# Designing a minibinder against a RelE/StbE toxin

A tryptophan on a strand marks this site, beside helices that mix hydrophobic side chains with lysines and arginines. The target is a RelE/StbE family mRNA interferase toxin from a type II toxin-antitoxin system of Hyphomicrobiales.

Target sequence: MAEPKTSAENNEIKWELAPGFKDSWKKYLKTNSGIKEAMREFDRCKRAVPPIQLPGKMKDHKLDGPLKGYYDCHLDDDVILIYKPIGNGGYKLFRLCEHADLKGPKARILVSHLK

Starting minibinder, 63 residues: VPFPAEARGFAELLVDEAADETDDAIFERIMAEIEREFGRRNPESFREMRRYALRAREERRRR

The two are predicted to dock like this:
């Protein structure tokens, strides 16, 4: 397996963390210690060449409605990762949230934080 | 951000967690996790991540 290279030298894009991601990650890590293992599995599957399908329990899927163009997967029963593929095989991780945040007016608020 | 480009993503989360730790034992436990997950294939990348984490930790820990 080839080593990762800098994106400038080999046109490889590393994964990005959106500005609000780290705060949400730290919030949920305090109450849901299992999200570290889930994120490790996400990282492993998405970095594979070709990418491996995430385990079914993570319910990886494309979103619609106000969140059209984003994807989610479940890191724990009530903890959802919002992310998006970026070209060159990488991903941008936007934030962690709960299923309730995807409903109704909360979805609009969530979308404003993803920009 | 002057984080090593090849270590972004999950590795960056672990490094950032380590840099926020004031307890030396917890810091070293996180470094061992990073080494186990990422350092076997590229020991130089692990050394860069550790160097970064130590510097960031010192900057955050100034009291």
């Amino acid at each position: 397996m080839a080593e990762p290279k800098t994106s400038a030298e080999n046109n490889e894009i590393k994964w990005e963390l959106a500005p609000g991601f780290k705060d949400s990650w730290k919030k949920y890590l305090k109450t849901n210690s299992g999200i570290k293992e889930a994120m490790r599995e996400f990282d492993r599957c998405k970095r594979a060449v070709p990418p491996i399908q995430l385990p079914g329990k993570m319910k990886d899927h494309k979103l619609d409605g106000p969140l059209k163009g984003y994807y989610d997967c479940h890191l724990d029963d009530d903890v959802i990762l919002i992310y998006k593929p970026i070209g060159n095989g990488g991903y941008k991780l936007f934030r962690l949230c709960e299923h309730a945040d995807l409903k109704g007016p909360k979805a609009r608020i969530l979308v404003s934080h993803l920009k | 951000v002057p984080f090593p480009a090849e270590a972004r993503g999950f590795a960056e989360l672990l490094v950032d967690e380590a840099a926020d730790e004031t307890d030396d034992a917890i810091f070293e436990r996180i470094m061992a996790e990073i080494e186990r997950e990422f350092g076997r294939r590229n020991p130089e990348s692990f050394r860069e991540m550790r160097r970064y984490a130590l510097r960031a930790r010192e900057e955050r820990r100034r009291r």

Every structure here, and every verdict on whether binding strengthens, weakens or holds, is computed rather than measured.

## The binder's opening loop and second helix

Problem: What happens when the starting binder takes E6N in its opening loop and E33D in helix 2?

Solution: Predicted affinity holds steady, and the start remains the running best. E6 has no lasting partner, and N6 only grazes target E12. The shorter D33 loses the salt bridges to target K36 and R40, which suggests they are dispensable here.

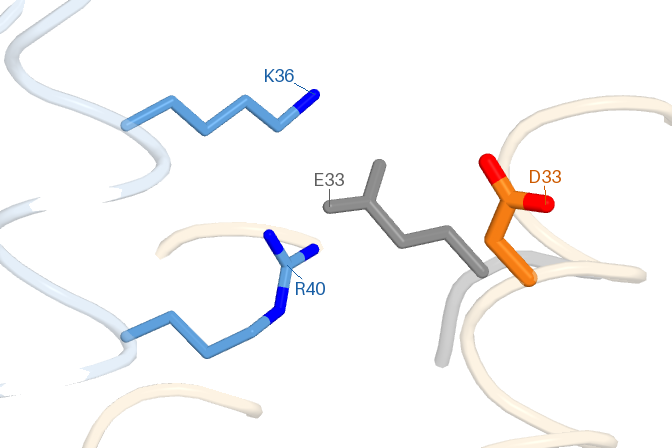
E33D is shown with target K36 and R40, the old side chain gray, the new one orange and the target's residues blue. Each close-up shows one of several predicted models, with close polar atoms joined by dashes; only those that persist from model to model count as bonds in the text.

Problem: Does E6S, alone, make a difference?

Solution: It is expected neither to help nor to hurt, and is not kept. The binder shifts, but neither glutamate nor serine engages the target.

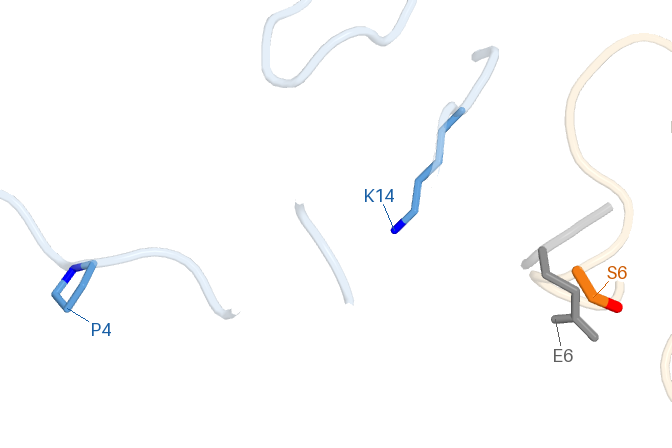
E6S is shown near target P4 and K14.

## Along the first helix

Problem: How does helix 1 respond to G9E, D16E, E17D and D20E together?

Solution: Predicted affinity falls, and the design cannot be placed reliably. In the running best, D16 pairs with target K22 and K26, E17 with K36, and D20 with K26. Changing their lengths may misalign these pairs, while E9 brings charge near target W15. The effects cannot be separated.

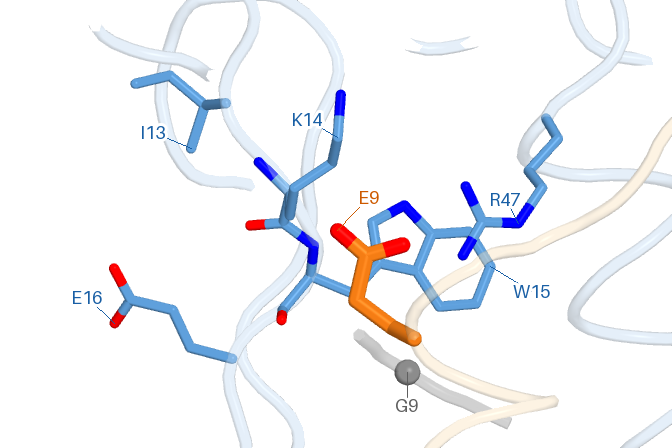
G9E is overlaid on the earlier pose near target W15 and R47.

Problem: What about a single charge reversal, E17K?

Solution: This is a poorer predicted binder, with no dependable placement. A lysine replacing the acid that pairs with target K36 probably turns attraction into repulsion.

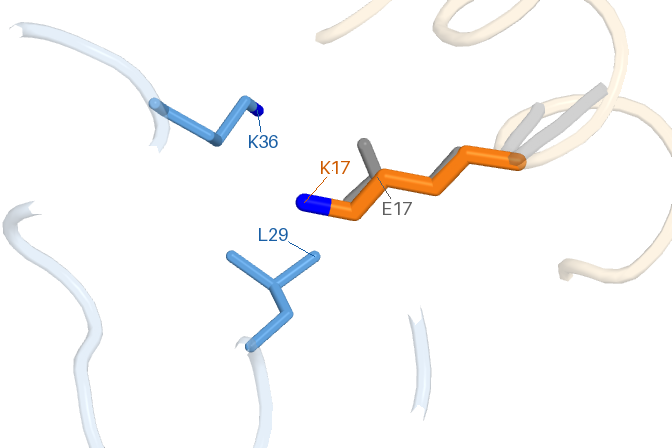
E17K is overlaid on the earlier pose beside target L29 and K36.

Problem: What does G9L do at the start of this helix?

Solution: Predicted affinity is about unchanged, so the start stays. Glycine only brushes target W15 and R47, whereas leucine nestles against W15, M39, D43 and L93. However, the binder shifts and its F10 leaves target D43, perhaps offsetting the new packing.

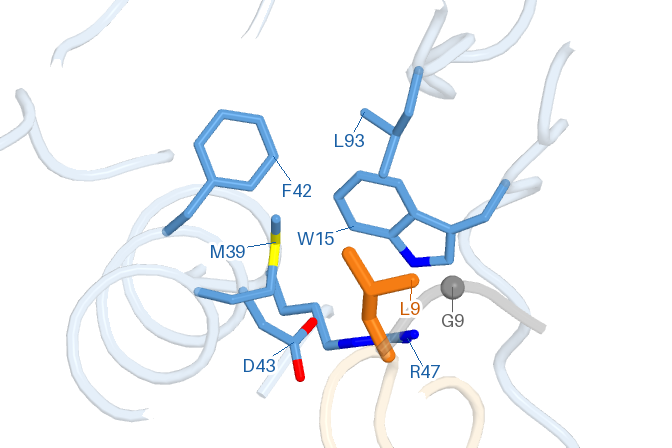
G9L is shown among target W15, M39, F42, D43, R47 and L93.

Problem: And if G9L comes with E6S, A7G and F10Y?

Solution: Predicted affinity rises, and all four substitutions enter the running best. S6 stays free, but G7 makes a backbone hydrogen bond to target W15 that alanine lacked. L9 lies against target W15, M39, F42, D43 and L93, a largely hydrophobic patch suited to leucine. Y10 keeps phenylalanine's contacts with target R40 and D43 and trades M39 for K36. Both L9 and Y10 form backbone hydrogen bonds with D43.

Elsewhere, binder L13 gains target M39 and binder E17 gains L29, while binder E12 loses L17 and binder E33 loses R40. The new hydrogen bonds may seat the leucine better, but no single substitution can claim the gain.

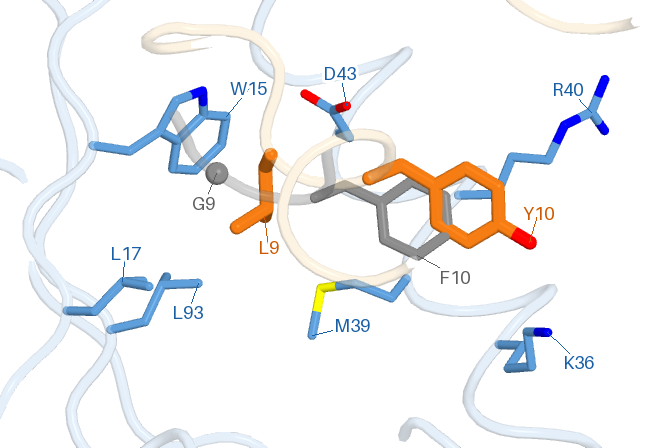
F10Y and G9L are shown with target W15, K36, M39, R40, D43 and L93.

## Behind the binding face

Problem: Do S45L and F46Y, in helix 3, matter?

Solution: They are expected to help, and both are carried forward. Neither position holds on to the target before or after, so the contacts leave this unexplained.

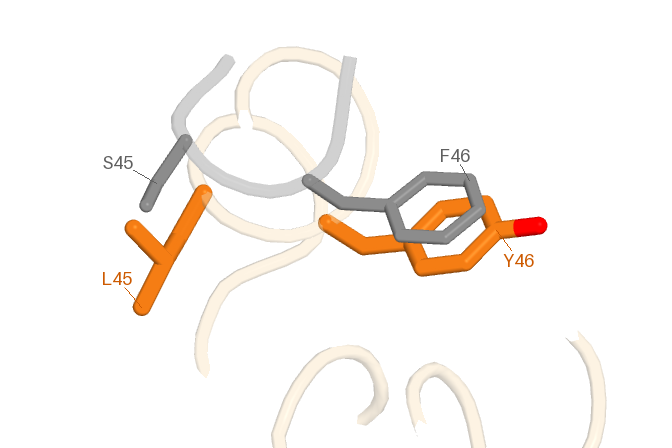
S45L and F46Y are shown, with no target residue close enough to draw.

## The hydrophobic patch and its charged neighbours

Problem: What follows from G7L and R8I in the loop, with L9E and D20V in helix 1?

Solution: Predicted affinity falls sharply, and no trustworthy complex emerges. In the running best, G7 bonds to target W15, R8 meets N11 and R47, L9 covers the hydrophobic patch and D20 pairs with K26. Burying a glutamate in that patch is plausibly costly, though any of the four could contribute.

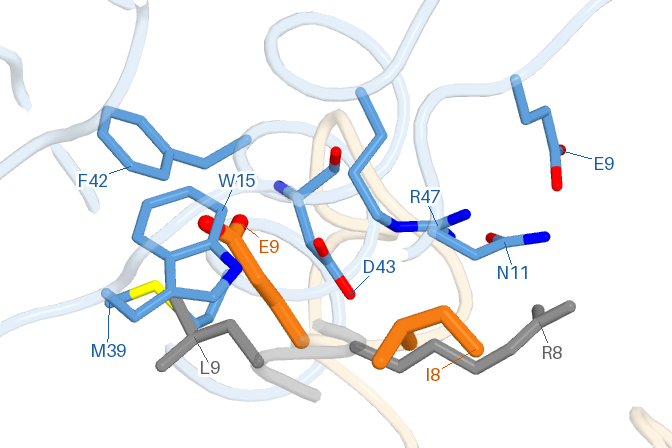
L9E and R8I are overlaid on the earlier pose near target N11, W15, M39, D43 and R47.

Problem: How does the binder fare with two acids turned hydrophobic, E12I and E33W?

Solution: It is a far poorer predicted binder. I12 gives up the salt bridge to target K22 and merely skims W15 and L17; W33 loses target K36 and finds no replacement. The binder also shifts, and its Y10 loses both K36 and the backbone bond to D43. Greasy side chains apparently offer little without a surface to settle on.

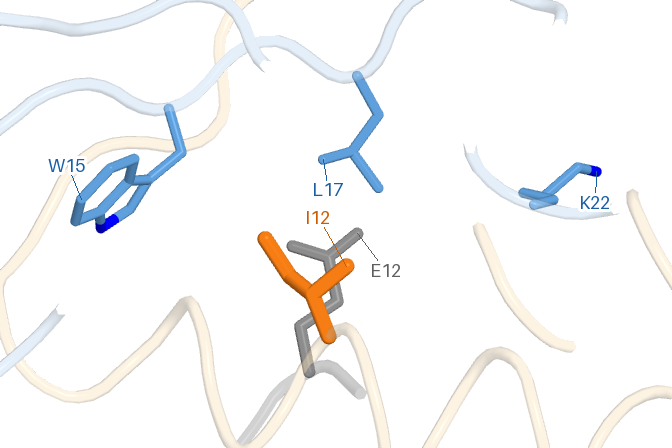
E12I is shown with target W15, L17 and K22.

Problem: What is the combined effect of R8E, E12Y, E17K and E33Y?

Solution: Predicted affinity decreases steeply, leaving the binder's position uncertain. The substitutions remove the arginine that meets target N11 and R47, along with the acids that pair with target K22 and K36. E17K is already unfavorable alone, so lost charge pairing is a likely contributor.

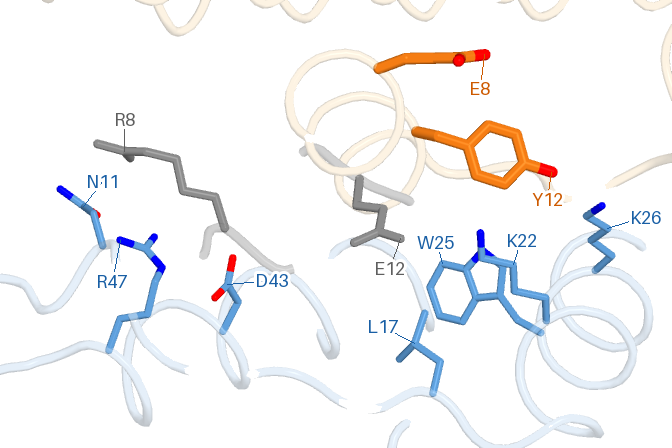
R8E and E12Y are overlaid on the earlier pose near target N11, L17, K22 and R47.

## The supporting loop and helix

Problem: Does A5P in the opening loop change anything?

Solution: It is expected to hurt. Neither residue has a stable target contact, so the interface offers no explanation; proline might constrain the loop leading to binder G7.

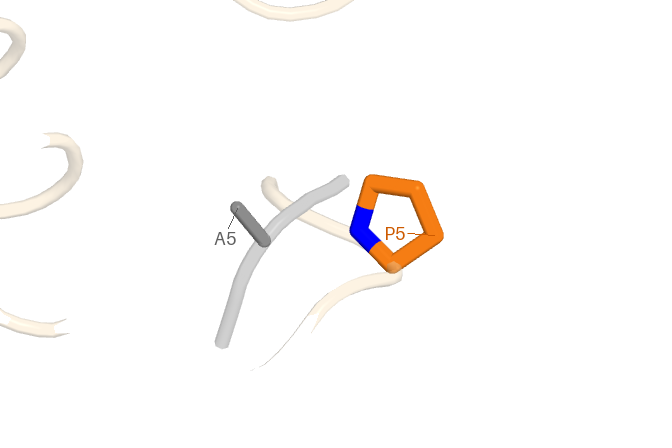
A5P is shown with the old binder overlaid on the new pose and no target residue nearby.

Problem: What does I30V do in helix 2?

Solution: Predicted affinity falls a long way, and the complex becomes uncertain. I30 has no steady partner on the target, so contacts cannot account for this. Perhaps its extra carbon helps brace the binder's helices.

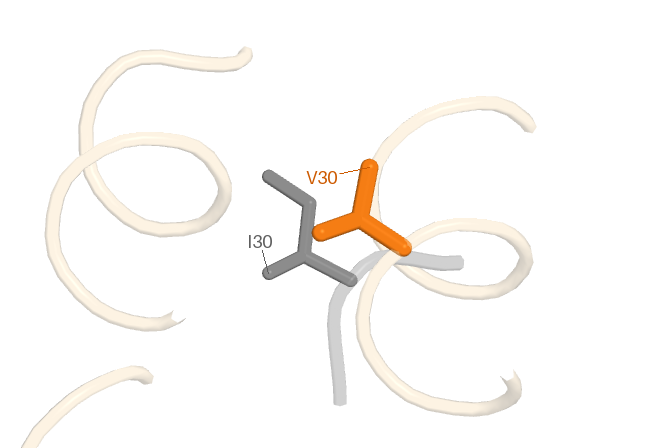
I30V is shown, with no target residue in range.

## The two ends of the first helix

Problem: What comes of L9G with Y10L?

Solution: The result is a much poorer predicted binder that cannot be reliably positioned. Glycine removes the side chain covering the target's hydrophobic patch, and leucine replaces the ring lying along target K36, R40 and D43. The start tolerates glycine at 9, so losing the ring may matter, though Y10L is never tested alone.

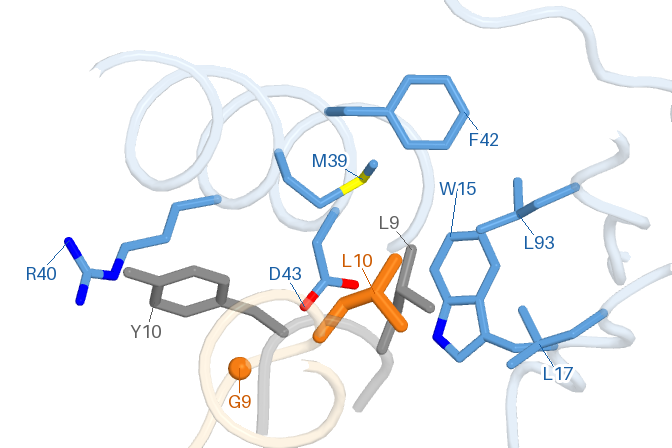
Y10L and L9G are shown with target W15, M39, R40, F42, D43 and L93.

Problem: Just past helix 1, what does E21Q do?

Solution: Predicted affinity increases, and Q21 joins the running best. Neither residue engages the target. Binder R8 now rests against target N11, while binder D16 loses its packing and salt bridge with target K22. These changes do not clearly explain the gain.

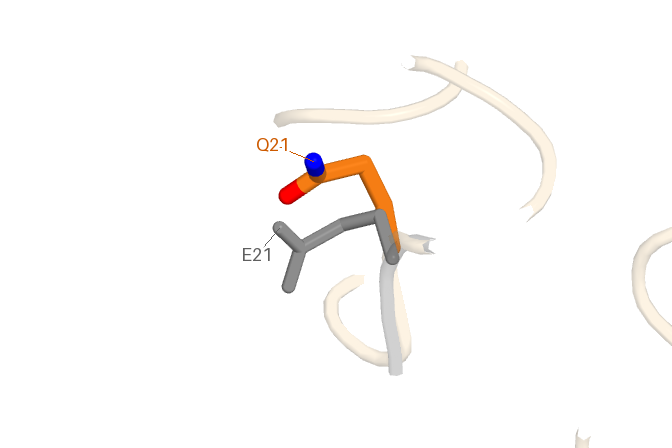
E21Q is shown, with no target residue close by.

Problem: How do D16Y and E17V play out in helix 1?

Solution: They are expected to hurt badly, and no credible placement is found. D16 pairs with target K26, and E17 with K36 while leaning on L29. Neither replacement can form a salt bridge, which probably underlies the loss.

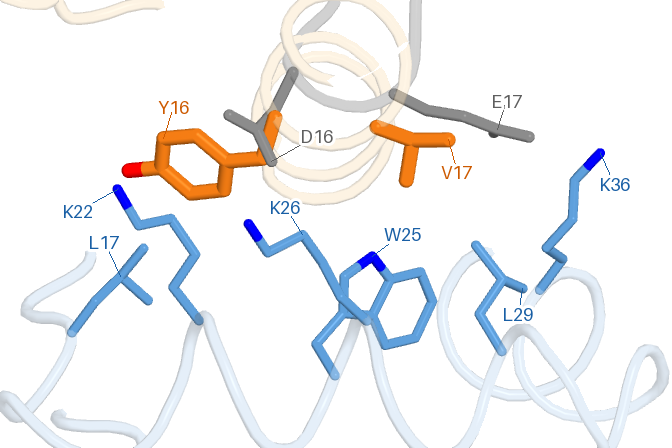
D16Y and E17V are shown with target K22, W25, K26, L29 and K36.

## The end of the second helix

Problem: What about F38Y in helix 2, with N42D in the following loop?

Solution: Predicted affinity rises, and both are kept. F38 lightly touches target D43 and R47, whereas Y38 has no lasting contact, nor does either residue at 42. Binder R8 gains packing against target R47, and binder L13 loses M39. The cause is unclear from these contacts.

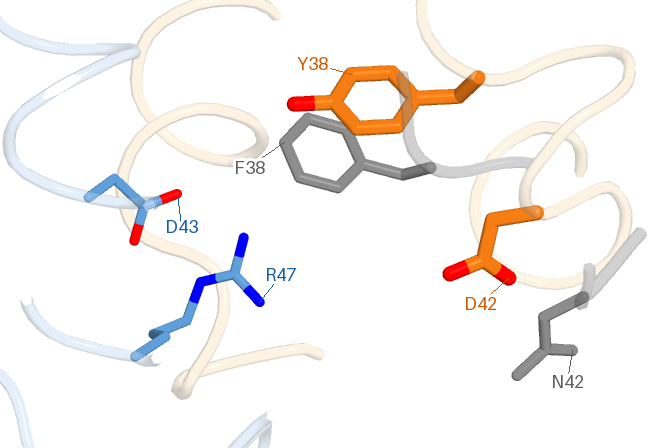
F38Y and N42D are shown with target D43 and R47.

## The whole interface

The best design overall carries E6S, A7G, G9L, F10Y, E21Q, F38Y, N42D, S45L and F46Y. It is a far better predicted binder than the start, with a confidently modelled interface.

Final sequence: VPFPASGRLYAELLVDEAADQTDDAIFERIMAEIEREYGRRDPELYREMRRYALRAREERRRR

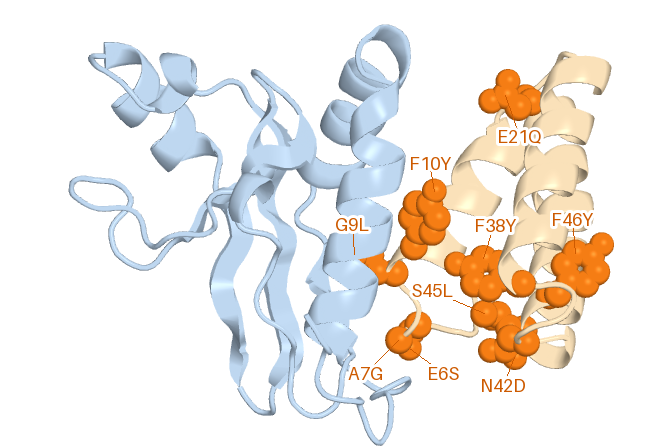
The final complex shows the target pale blue, the binder pale orange and side chains that differ from the start as orange spheres.

The predictions favor a hydrophobic centre on the binder: leucine at 9 against target W15, M39 and L93, tyrosine at 10 along K36, M39, R40 and D43, and leucine at 13 on W25. Binder G7 and Y10 add backbone hydrogen bonds to target W15 and D43, and binder R8 lies against N11 and R47 despite the like charge. The substitutions at 7, 9 and 10 are supported only as part of a group.

Around that centre, they favor binder acids facing target bases: E12 for K22, D16 and D20 for K26, E17 and E33 for K36, and E37 for R40. Some individual bridges appear expendable, but the predictions disfavor lysine at 17, combinations that turn these acids hydrophobic, and those that put charge at 9 or remove the ring at 10. Away from the target, they favor keeping A5 and I30, together with Q21 and the pairs L45 with Y46 and Y38 with D42.